Editing a nanobody against a Hyphomicrobiaceae Tat signal protein

A phenylalanine sits amid charged side chains on a patch of strands in the target, a Tat pathway signal sequence domain protein from Hyphomicrobiaceae. The binder is a 112-residue nanobody with three binding loops, CDR1 to CDR3. Every complex here is modelled, and every outcome is a prediction rather than a measurement.

Target sequence: MLLLGLGTAVAEEGNIAIELNKLEAHDKDCRAYFVIDNKNDNSYETLKLDIVLFRPDGVIGQRFAVELAPLKAKKRTVKLFDVAGTACDEVGSFLINEVLECKADSGEVSDCLQDISVSSRTDNQLTK

Starting binder and first lead: EVQLVESGGGLVQAGGSLRLSCVASGIKYPFVSAAWYRQPPGNERDWVATISLFETRYADSVKGRFTVSRDNAKNTLYLQMNSLEPEDTATYYCWDQATNIWGQGTLVTVSS

Modelled complex:
């Protein structure tokens, strides 16, 4: 019928694409590499996220804030983020739980979570 | 200017106590998630304690002796260190996880 994949394909492709690219042991911590592709014409002065870390068994382990800005308009940026006191095999997945602050060069932006899309190149999920 | 400045280090006898402070400036939401690390002389930097949105976590070597806390009104992170041992001798660093900014460190020397 007329609903061939369109009716449920309302995948709201975010213009801020956040990819969990790599997890790497760093001393006794786990270093996460995030690649952020800002496809918007806006630059961002602040993009602060509330992140929940799940252990491999799915239990909530930690919750912290991550600042991703500055993000230039139409540009990819790499952000390193160390999970303190946590080896990489203790990391299950990451959830972007909330956007704590989102400020573009034009002012505050209230719906940045909907503009974020997530992906992972690792065995560890990044979700929102 | 965005910076973290530690203070409160010094020389103390074994069994003593110190309170370290870390003052943030230029950060809108400092220490929502933050940590203390230490670097013993000639060794790598080790994690000590984390304060996050929902919990505090401690390295086994300091559990029960050290307490991390924060005062949002003063933009200050604290590390209360009790029952100090010579093995606690290190430069102590604060870290704001959200901005990935480190302090300059404060030296703690514990003599036997």
């Amino acid at each position: 019928m007329l609903l061939l994949g369109l009716g449920t394909a309302v995948a709201e492709e975010g213009n801020i694409a956040i990819e969990l690219n790599k997890l790497e042991a760093h001393d006794k911590d786990c270093r996460a590499y995030f690649v952020i592709d800002n496809k918007n014409d806006n630059s961002y002065e602040t993009l602060k996220l509330d992140i929940v870390l799940f252990r491999p068994d799915g239990v909530i382990g930690q919750r912290f804030a991550v600042e991703l800005a500055p993000l230039k308009a139409k540009k990819r940026t790499v952000k390193l983020f160390d999970v303190a006191g946590t080896a990489c095999d203790e990391v299950g997945s990451f959830l972007i739980n909330e956007v704590l602050e989102c400020k573009a060069d034009s002012g505050e932006v209230s719906d940045c979570l909907q503009d974020i899309s997530v992906s992972s190149r690792t065995d560890n999920q990044l979700t929102k | 200017e965005v910076q973290l400045v530690e203070s409160g280090g010094g020389l103390v006898q074994a069994g003593g106590s110190l309170r370290l402070s870390c003052v943030a400036s230029g950060i809108k939401y400092p220490f929502v998630s933050a940590a203390w690390y230490r670097q013993p002389p000639g060794n790598e930097r080790d994690w000590v304690a984390t304060i996050s949105l929902f919990e505090t976590r401690y390295a086994d070597s300091v559990k029960g002796r050290f307490t991390v806390s924060r005062d949002n009104a003063k933009n200050t992170l604290y590390l209360q260190m009790n029952s100090l041992e010579p093995e606690d001798t290190a430069t102590y660093y604060c870290w704001d996880q959200a901005t990935n900014i480190w302090g300059q460190g404060t030296l703690v020397t514990v003599s036997s």

Does the mutant with tyrosine 29 to aspartate and phenylalanine 54 to lysine lose affinity for the target?

Result: No, predicted affinity rises greatly, and this becomes the current lead. CDR1 gives up packing on target Lys48, and its new aspartate lies near the like-charged target Glu101. In CDR2, Lys54 loses the old ring's contact with target Arg63. Neither change explains the gain, though new packing elsewhere, on target Phe64, Ala65 and Glu67, may contribute.

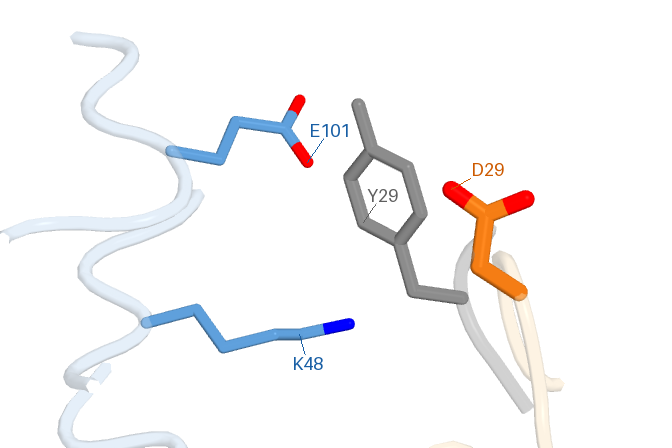
Tyrosine 29 (gray) to aspartate (orange), with target Lys48 and Glu101 in blue. The close-ups each come from a single predicted structure, whose polar contacts are dashed; some don't hold up in repeat predictions, and the text doesn't count them.

Is serine 52 to glutamate with glutamine 97 to asparagine an improvement over the current lead?

Result: No, it is a large predicted step backward. Asn97 keeps its CDR3 contacts, but binder positions 52 and 33 lose their hydrogen bonds to the backbone of target Arg63 and Ala65. Glutamate may be too long to fit beside this strand.

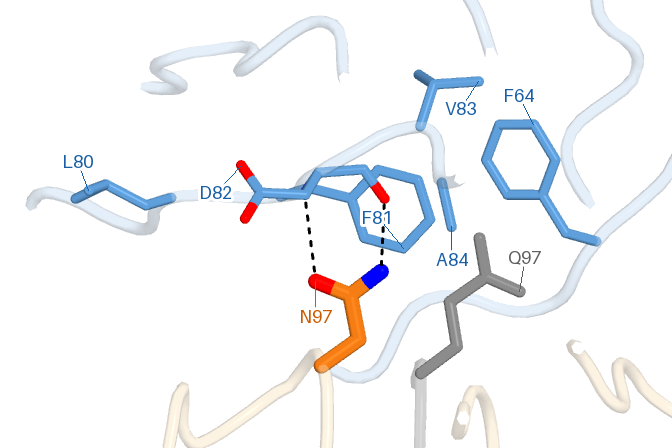
Glutamine 97 to asparagine, near target Phe81 and Asp82.

Is serine 52 to valine with leucine 53 to isoleucine an upgrade?

Result: No, a predicted downgrade. Valine rests against target Arg63 and Phe64 but has no hydroxyl to bond with the backbone, while isoleucine loses most of leucine's packing.

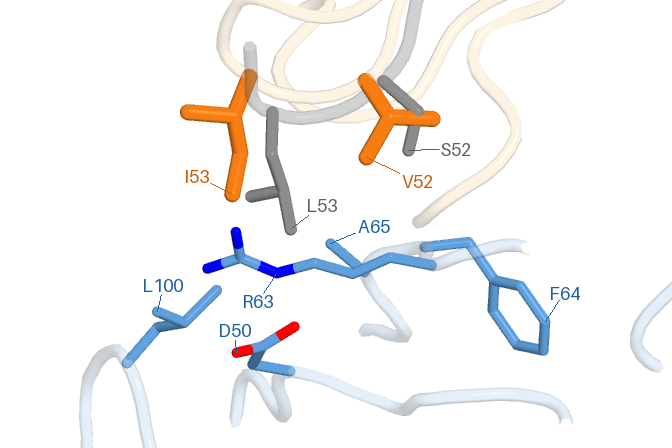
Serine 52 to valine and leucine 53 to isoleucine, beside target Arg63 and Phe64.

Is serine 33 to asparagine with serine 52 to phenylalanine predicted to strengthen or weaken binding?

Result: It is predicted to weaken it sharply. The ring spreads over target Asp50 and Arg63 through Ala65, but both serines' bonds to the target backbone vanish. Extra packing apparently cannot replace them.

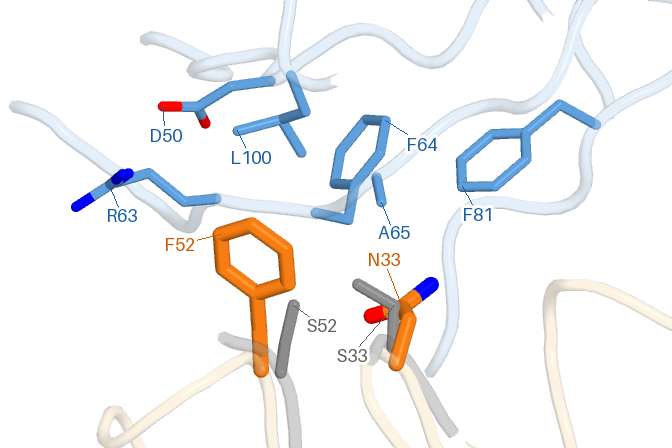
Serine 52 to phenylalanine and serine 33 to asparagine, along target Arg63 through Ala65.

Imagine the current lead with only serine 52 to threonine. How would its affinity compare?

Result: Predicted affinity is lower. Threonine keeps the backbone bond to target Arg63 and touches target Phe64, which binder Leu53 stops contacting. The added methyl group may crowd its neighbor in this version of the loop.

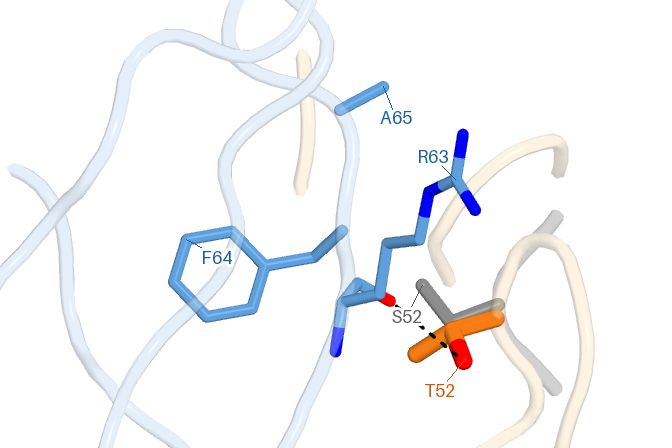
Serine 52 to threonine, beside target Arg63 and Phe64.

Does combining aspartate 29 to glutamate, serine 52 to threonine, leucine 53 to tryptophan and arginine 57 to leucine cost affinity?

Result: Yes, predicted affinity falls steeply. The mutant cannot be placed reliably on the target, so contacts offer no explanation.

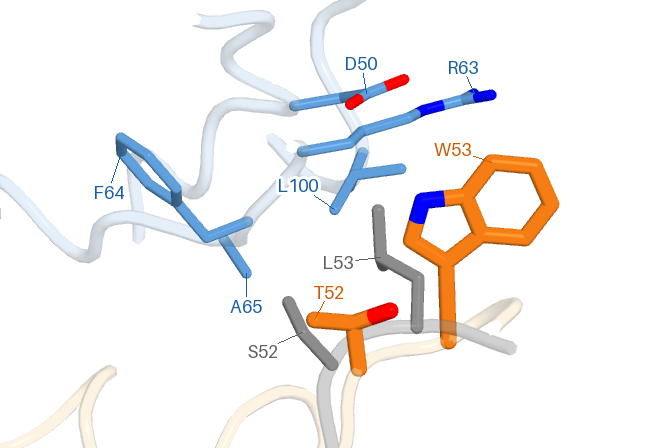
Leucine 53 to tryptophan and serine 52 to threonine, overlaid on the earlier pose near target Arg63 and Phe64.

Does the mutant with phenylalanine 31 to glycine, serine 52 to threonine, alanine 98 to threonine and threonine 99 to isoleucine improve on the current lead?

Result: No, it is a predicted step backward, although Thr98 in CDR3 adds a hydrogen bond to the backbone of target Ala65. Binder Thr52 is already unfavorable alone in this lead, and removing Phe31, which has no lasting target contact, may loosen CDR1.

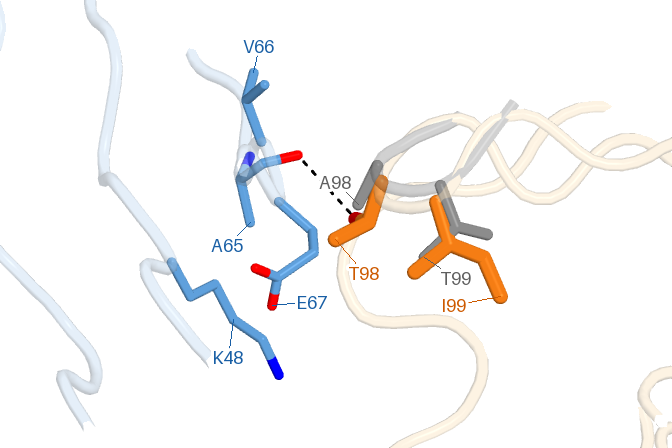
Alanine 98 to threonine and threonine 99 to isoleucine, along target Ala65 through Glu67.

Is the combination of serine 33 to tyrosine, serine 52 to aspartate, leucine 53 to asparagine and alanine 98 to arginine an upgrade?

Result: No, a severe predicted downgrade. Hydrogen bonds to the backbone of target Arg63, Ala65 and Glu67 all disappear, and the binder shifts. The larger side chains probably push it out of line with the strand.

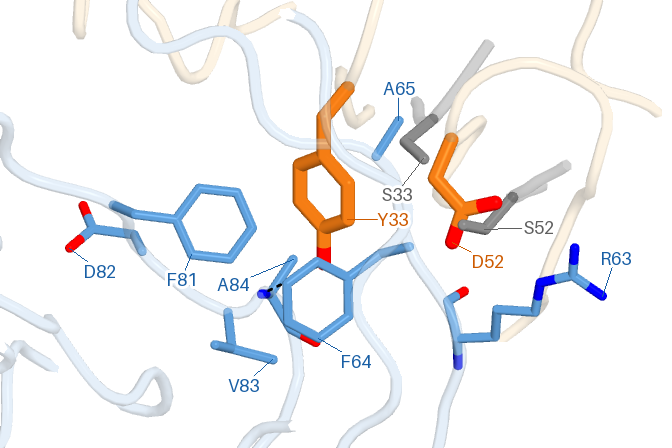
Serine 33 to tyrosine and serine 52 to aspartate, near target Phe64, Phe81 and Ala84.

Do aspartate 29 to glutamate, serine 33 to threonine, serine 52 to glycine and threonine 99 to aspartate together strengthen or weaken binding?

Result: They are predicted to weaken it. Binder Thr33 preserves its backbone bond, but Gly52 cannot. Binder Asp99 forms a salt bridge with target Lys48, perhaps offset by repulsion from target Glu67.

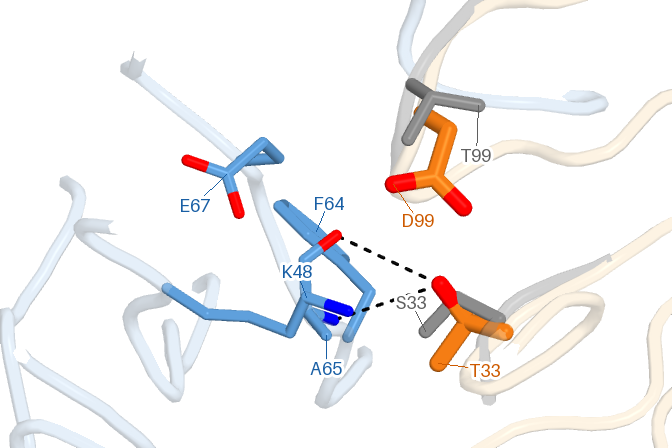
Serine 33 to threonine and threonine 99 to aspartate, near target Lys48, Ala65 and Glu67.

Suppose the only edit is lysine 54 to tryptophan. How would affinity compare?

Result: Predicted affinity is higher, and this becomes the current lead. Where lysine has no stable partner, tryptophan lies against target Asp50, Arg63, Phe64, Ala65 and Leu100. Its broad ring plausibly buries this partly nonpolar patch. Binder Leu53 gives up its packing there, while binder Glu55 gains a backbone bond to target Arg63.

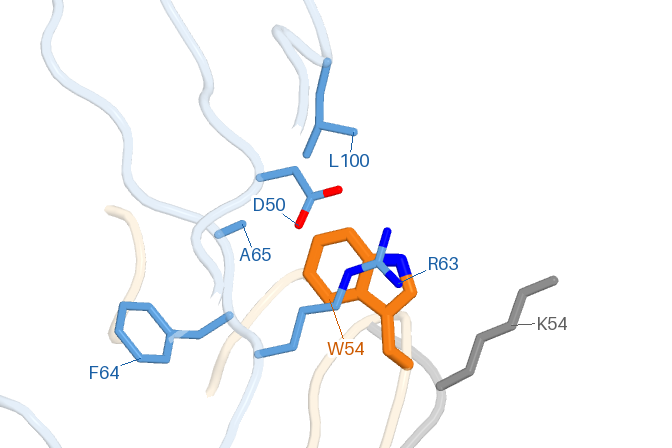
Lysine 54 to tryptophan, with target Asp50, Phe64 and Leu100.

Does the mutant with serine 33 to tryptophan and alanine 98 to isoleucine lose affinity?

Result: Yes, much predicted affinity is lost. The new tryptophan reaches hydrophobic target residues, including Val66 and Phe81, yet the backbone bonds to target Ala65 and Glu67 break. Bulk again seems to prevent a close approach.

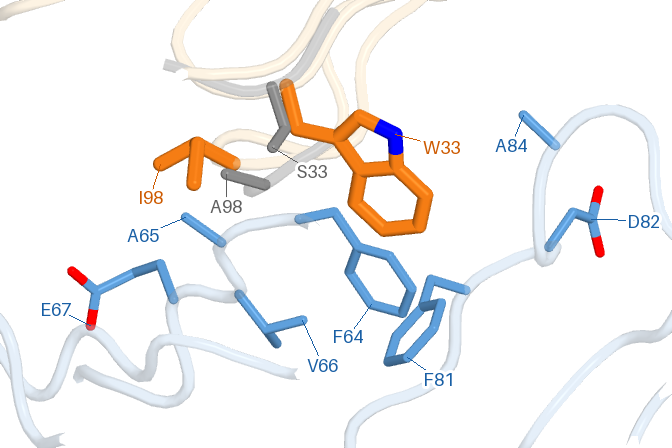
Serine 33 to tryptophan and alanine 98 to isoleucine, near target Val66 and Phe81.

Is serine 52 to isoleucine with arginine 57 to leucine an improvement?

Result: No, a major predicted step backward. The edits remove side chains that hydrogen-bond to target Gln62, Arg63 and Ala84, but without a trustworthy modelled complex the cause stays uncertain.

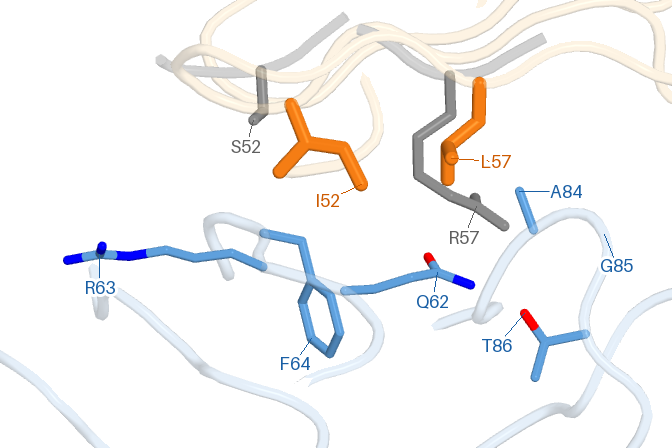
Arginine 57 to leucine and serine 52 to isoleucine, near target Gln62, Arg63 and Ala84.

Is the mutant with valine 32 to leucine, serine 52 to threonine, alanine 98 to threonine and threonine 99 to isoleucine an upgrade?

Result: Yes, a predicted upgrade, and all four edits enter the current lead. Leucine settles against target Lys48 and Ala65, which valine only grazes. Binder Thr98 adds a backbone bond to target Ala65 and broader packing, while binder Thr52 and Ile99 keep their partners. Three of these edits appear in an earlier, poorer mutant, so the difference may lie in the binder's Leu32, Trp54 or retained Phe31.

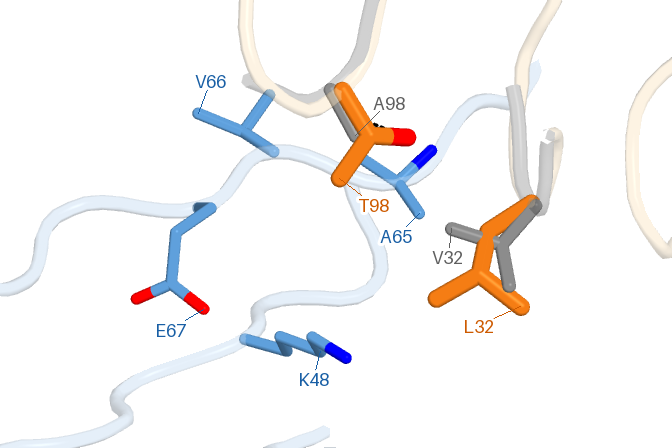
Alanine 98 to threonine and valine 32 to leucine, near target Lys48 and Ala65.

Do aspartate 29 to glycine, threonine 52 to serine, tryptophan 54 to phenylalanine and threonine 98 to serine strengthen or weaken binding?

Result: They are predicted to weaken it. The backbone bonds survive, but phenylalanine falls short of target Ala65 and Leu100, and both serines lose the threonines' packing. The smaller residues probably leave the interface underfilled.

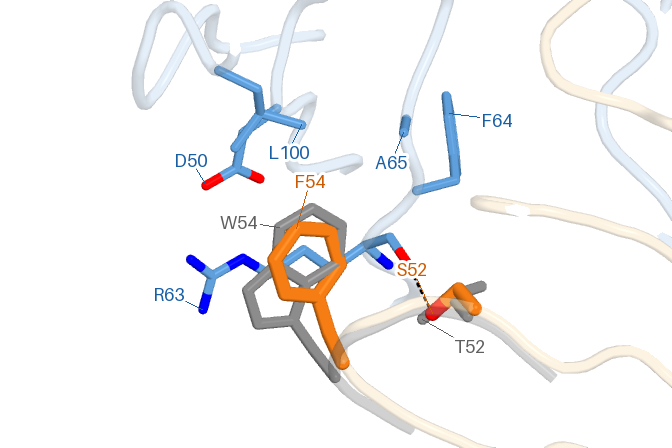
Tryptophan 54 to phenylalanine and threonine 52 to serine, near target Phe64 and Leu100.

Picture the current lead with just arginine 57 to leucine. How would its affinity compare?

Result: Predicted affinity is comparable, and arginine stays. Leucine still leans on target Gln62 but loses the hydrogen bonds to it and to target Ala84. These seem dispensable, pointing to binder Ile52 as the likelier problem in the earlier pairing.

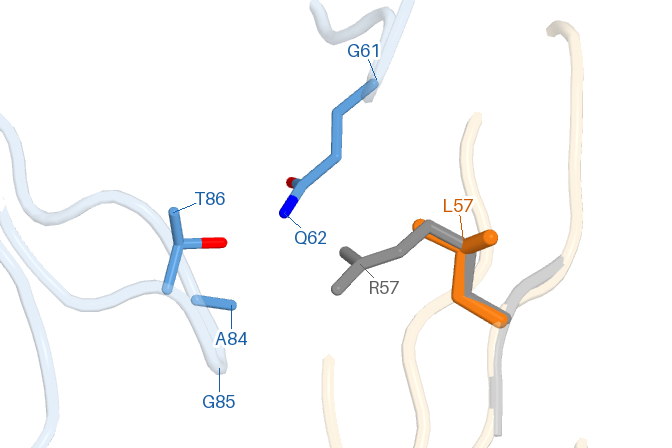
Arginine 57 to leucine, beside target Gln62 and Ala84.

Does the mutant with lysine 28 to tyrosine, threonine 52 to isoleucine, leucine 53 to tyrosine and threonine 98 to serine lose affinity?

Result: Yes, the predicted loss is large. Binder Tyr53 gains a hydrogen bond to target Asp50, but lysine's salt bridge to target Glu101 disappears, as do position 52's backbone bond and position 98's packing. Any of these could contribute.

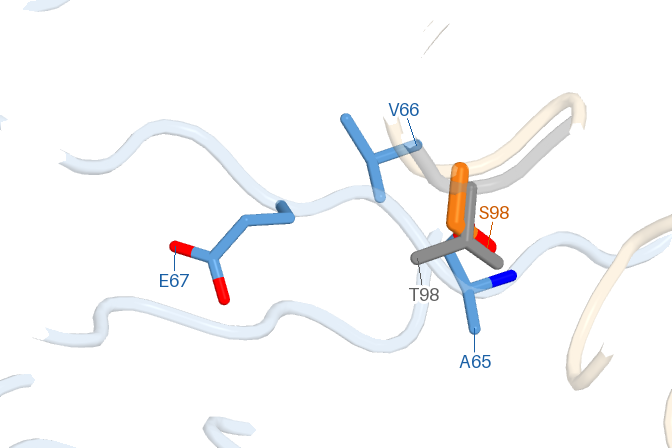
Threonine 98 to serine, along target Ala65 through Glu67.

Is arginine 57 to lysine with threonine 98 to phenylalanine an improvement over the current lead?

Result: No, a predicted step backward. Lysine trades arginine's hydrogen bonds for one to target Gly61. Phenylalanine packs widely but lacks the hydroxyl that bonds to target Ala65, probably the costlier change.

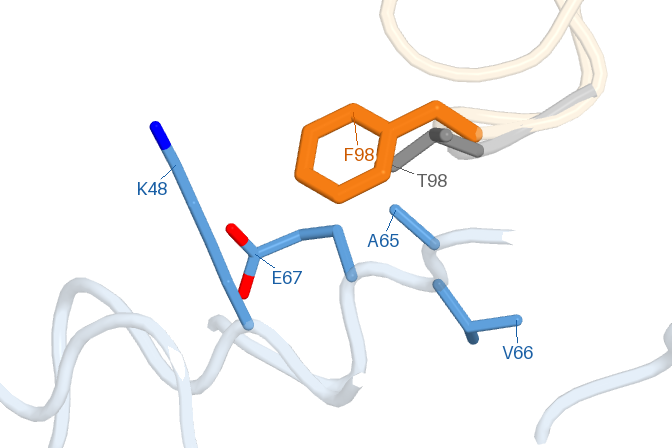
Threonine 98 to phenylalanine, near target Lys48, Ala65 and Glu67.

Is asparagine 100 to aspartate an upgrade?

Result: No, more of a predicted sidegrade, and it is not kept. Either CDR3 side chain only brushes target Leu80, so the new charge seems to have little to act on.

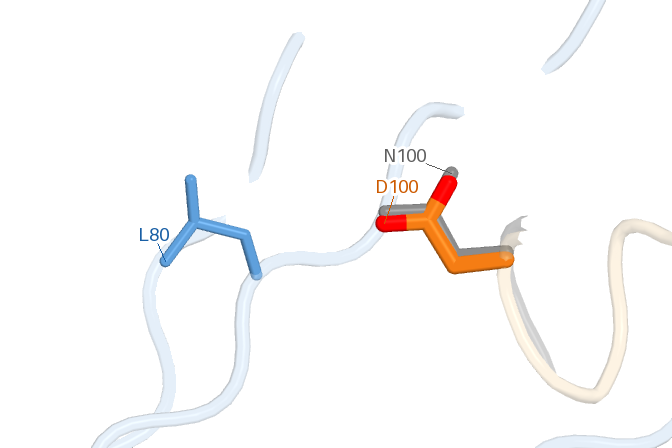
Asparagine 100 to aspartate, beside target Leu80.

Do aspartate 29 to tyrosine, serine 33 to glycine, threonine 50 to glutamate and threonine 98 to glutamine strengthen or weaken binding?

Result: They are predicted to weaken it greatly. Binder Tyr29 meets target Glu67, and binder Glu50 makes only glancing contact. Positions 33 and 98 both lose their hydroxyls and their bonds to the backbone of target Ala65, a likely source of the drop.

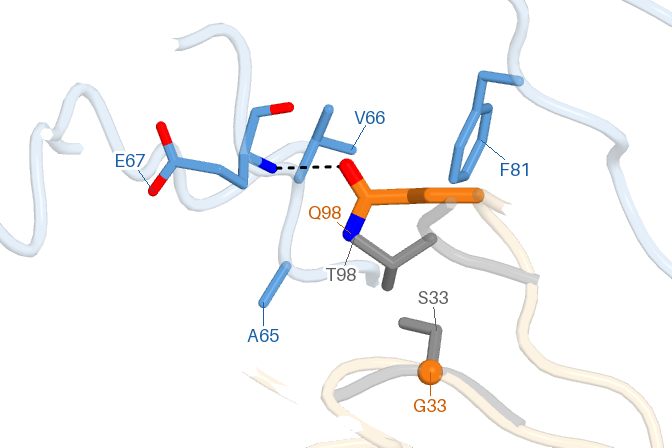
Threonine 98 to glutamine and serine 33 to glycine near target Ala65 through Glu67, with the old binder overlaid on the new pose.

The best design overall carries Asp29, Leu32, Thr52, Trp54, Thr98 and Ile99, and is predicted to bind far better than the start.

Its sequence: EVQLVESGGGLVQAGGSLRLSCVASGIKDPFLSAAWYRQPPGNERDWVATITLWETRYADSVKGRFTVSRDNAKNTLYLQMNSLEPEDTATYYCWDQTINIWGQGTLVTVSS

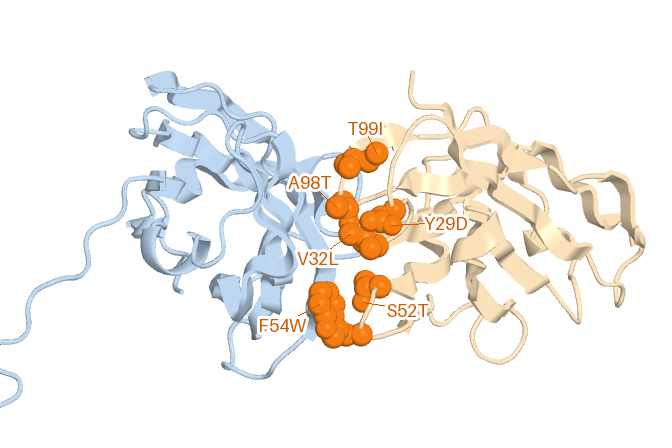
The final complex, with the target pale blue, the binder pale orange and the changed side chains as orange spheres.

The predictions favor a binder that hydrogen-bonds to the target backbone from Arg63 to Glu67 and packs closely around those bonds. Small hydroxyl side chains suit the key binder positions: serine at 33, threonine at 98, and serine or threonine at 52, depending on the surrounding residues. Bulk belongs at 54, where tryptophan covers the patch around target Phe64, and perhaps at 32, where leucine reaches target Lys48. Binder positions 57 and 100 tolerate the single edits tried. The things to avoid are large side chains or missing hydroxyls at 33 and 52, and bulky residues at 98: every mutant with such a change is predicted to bind more weakly, even when it adds packing.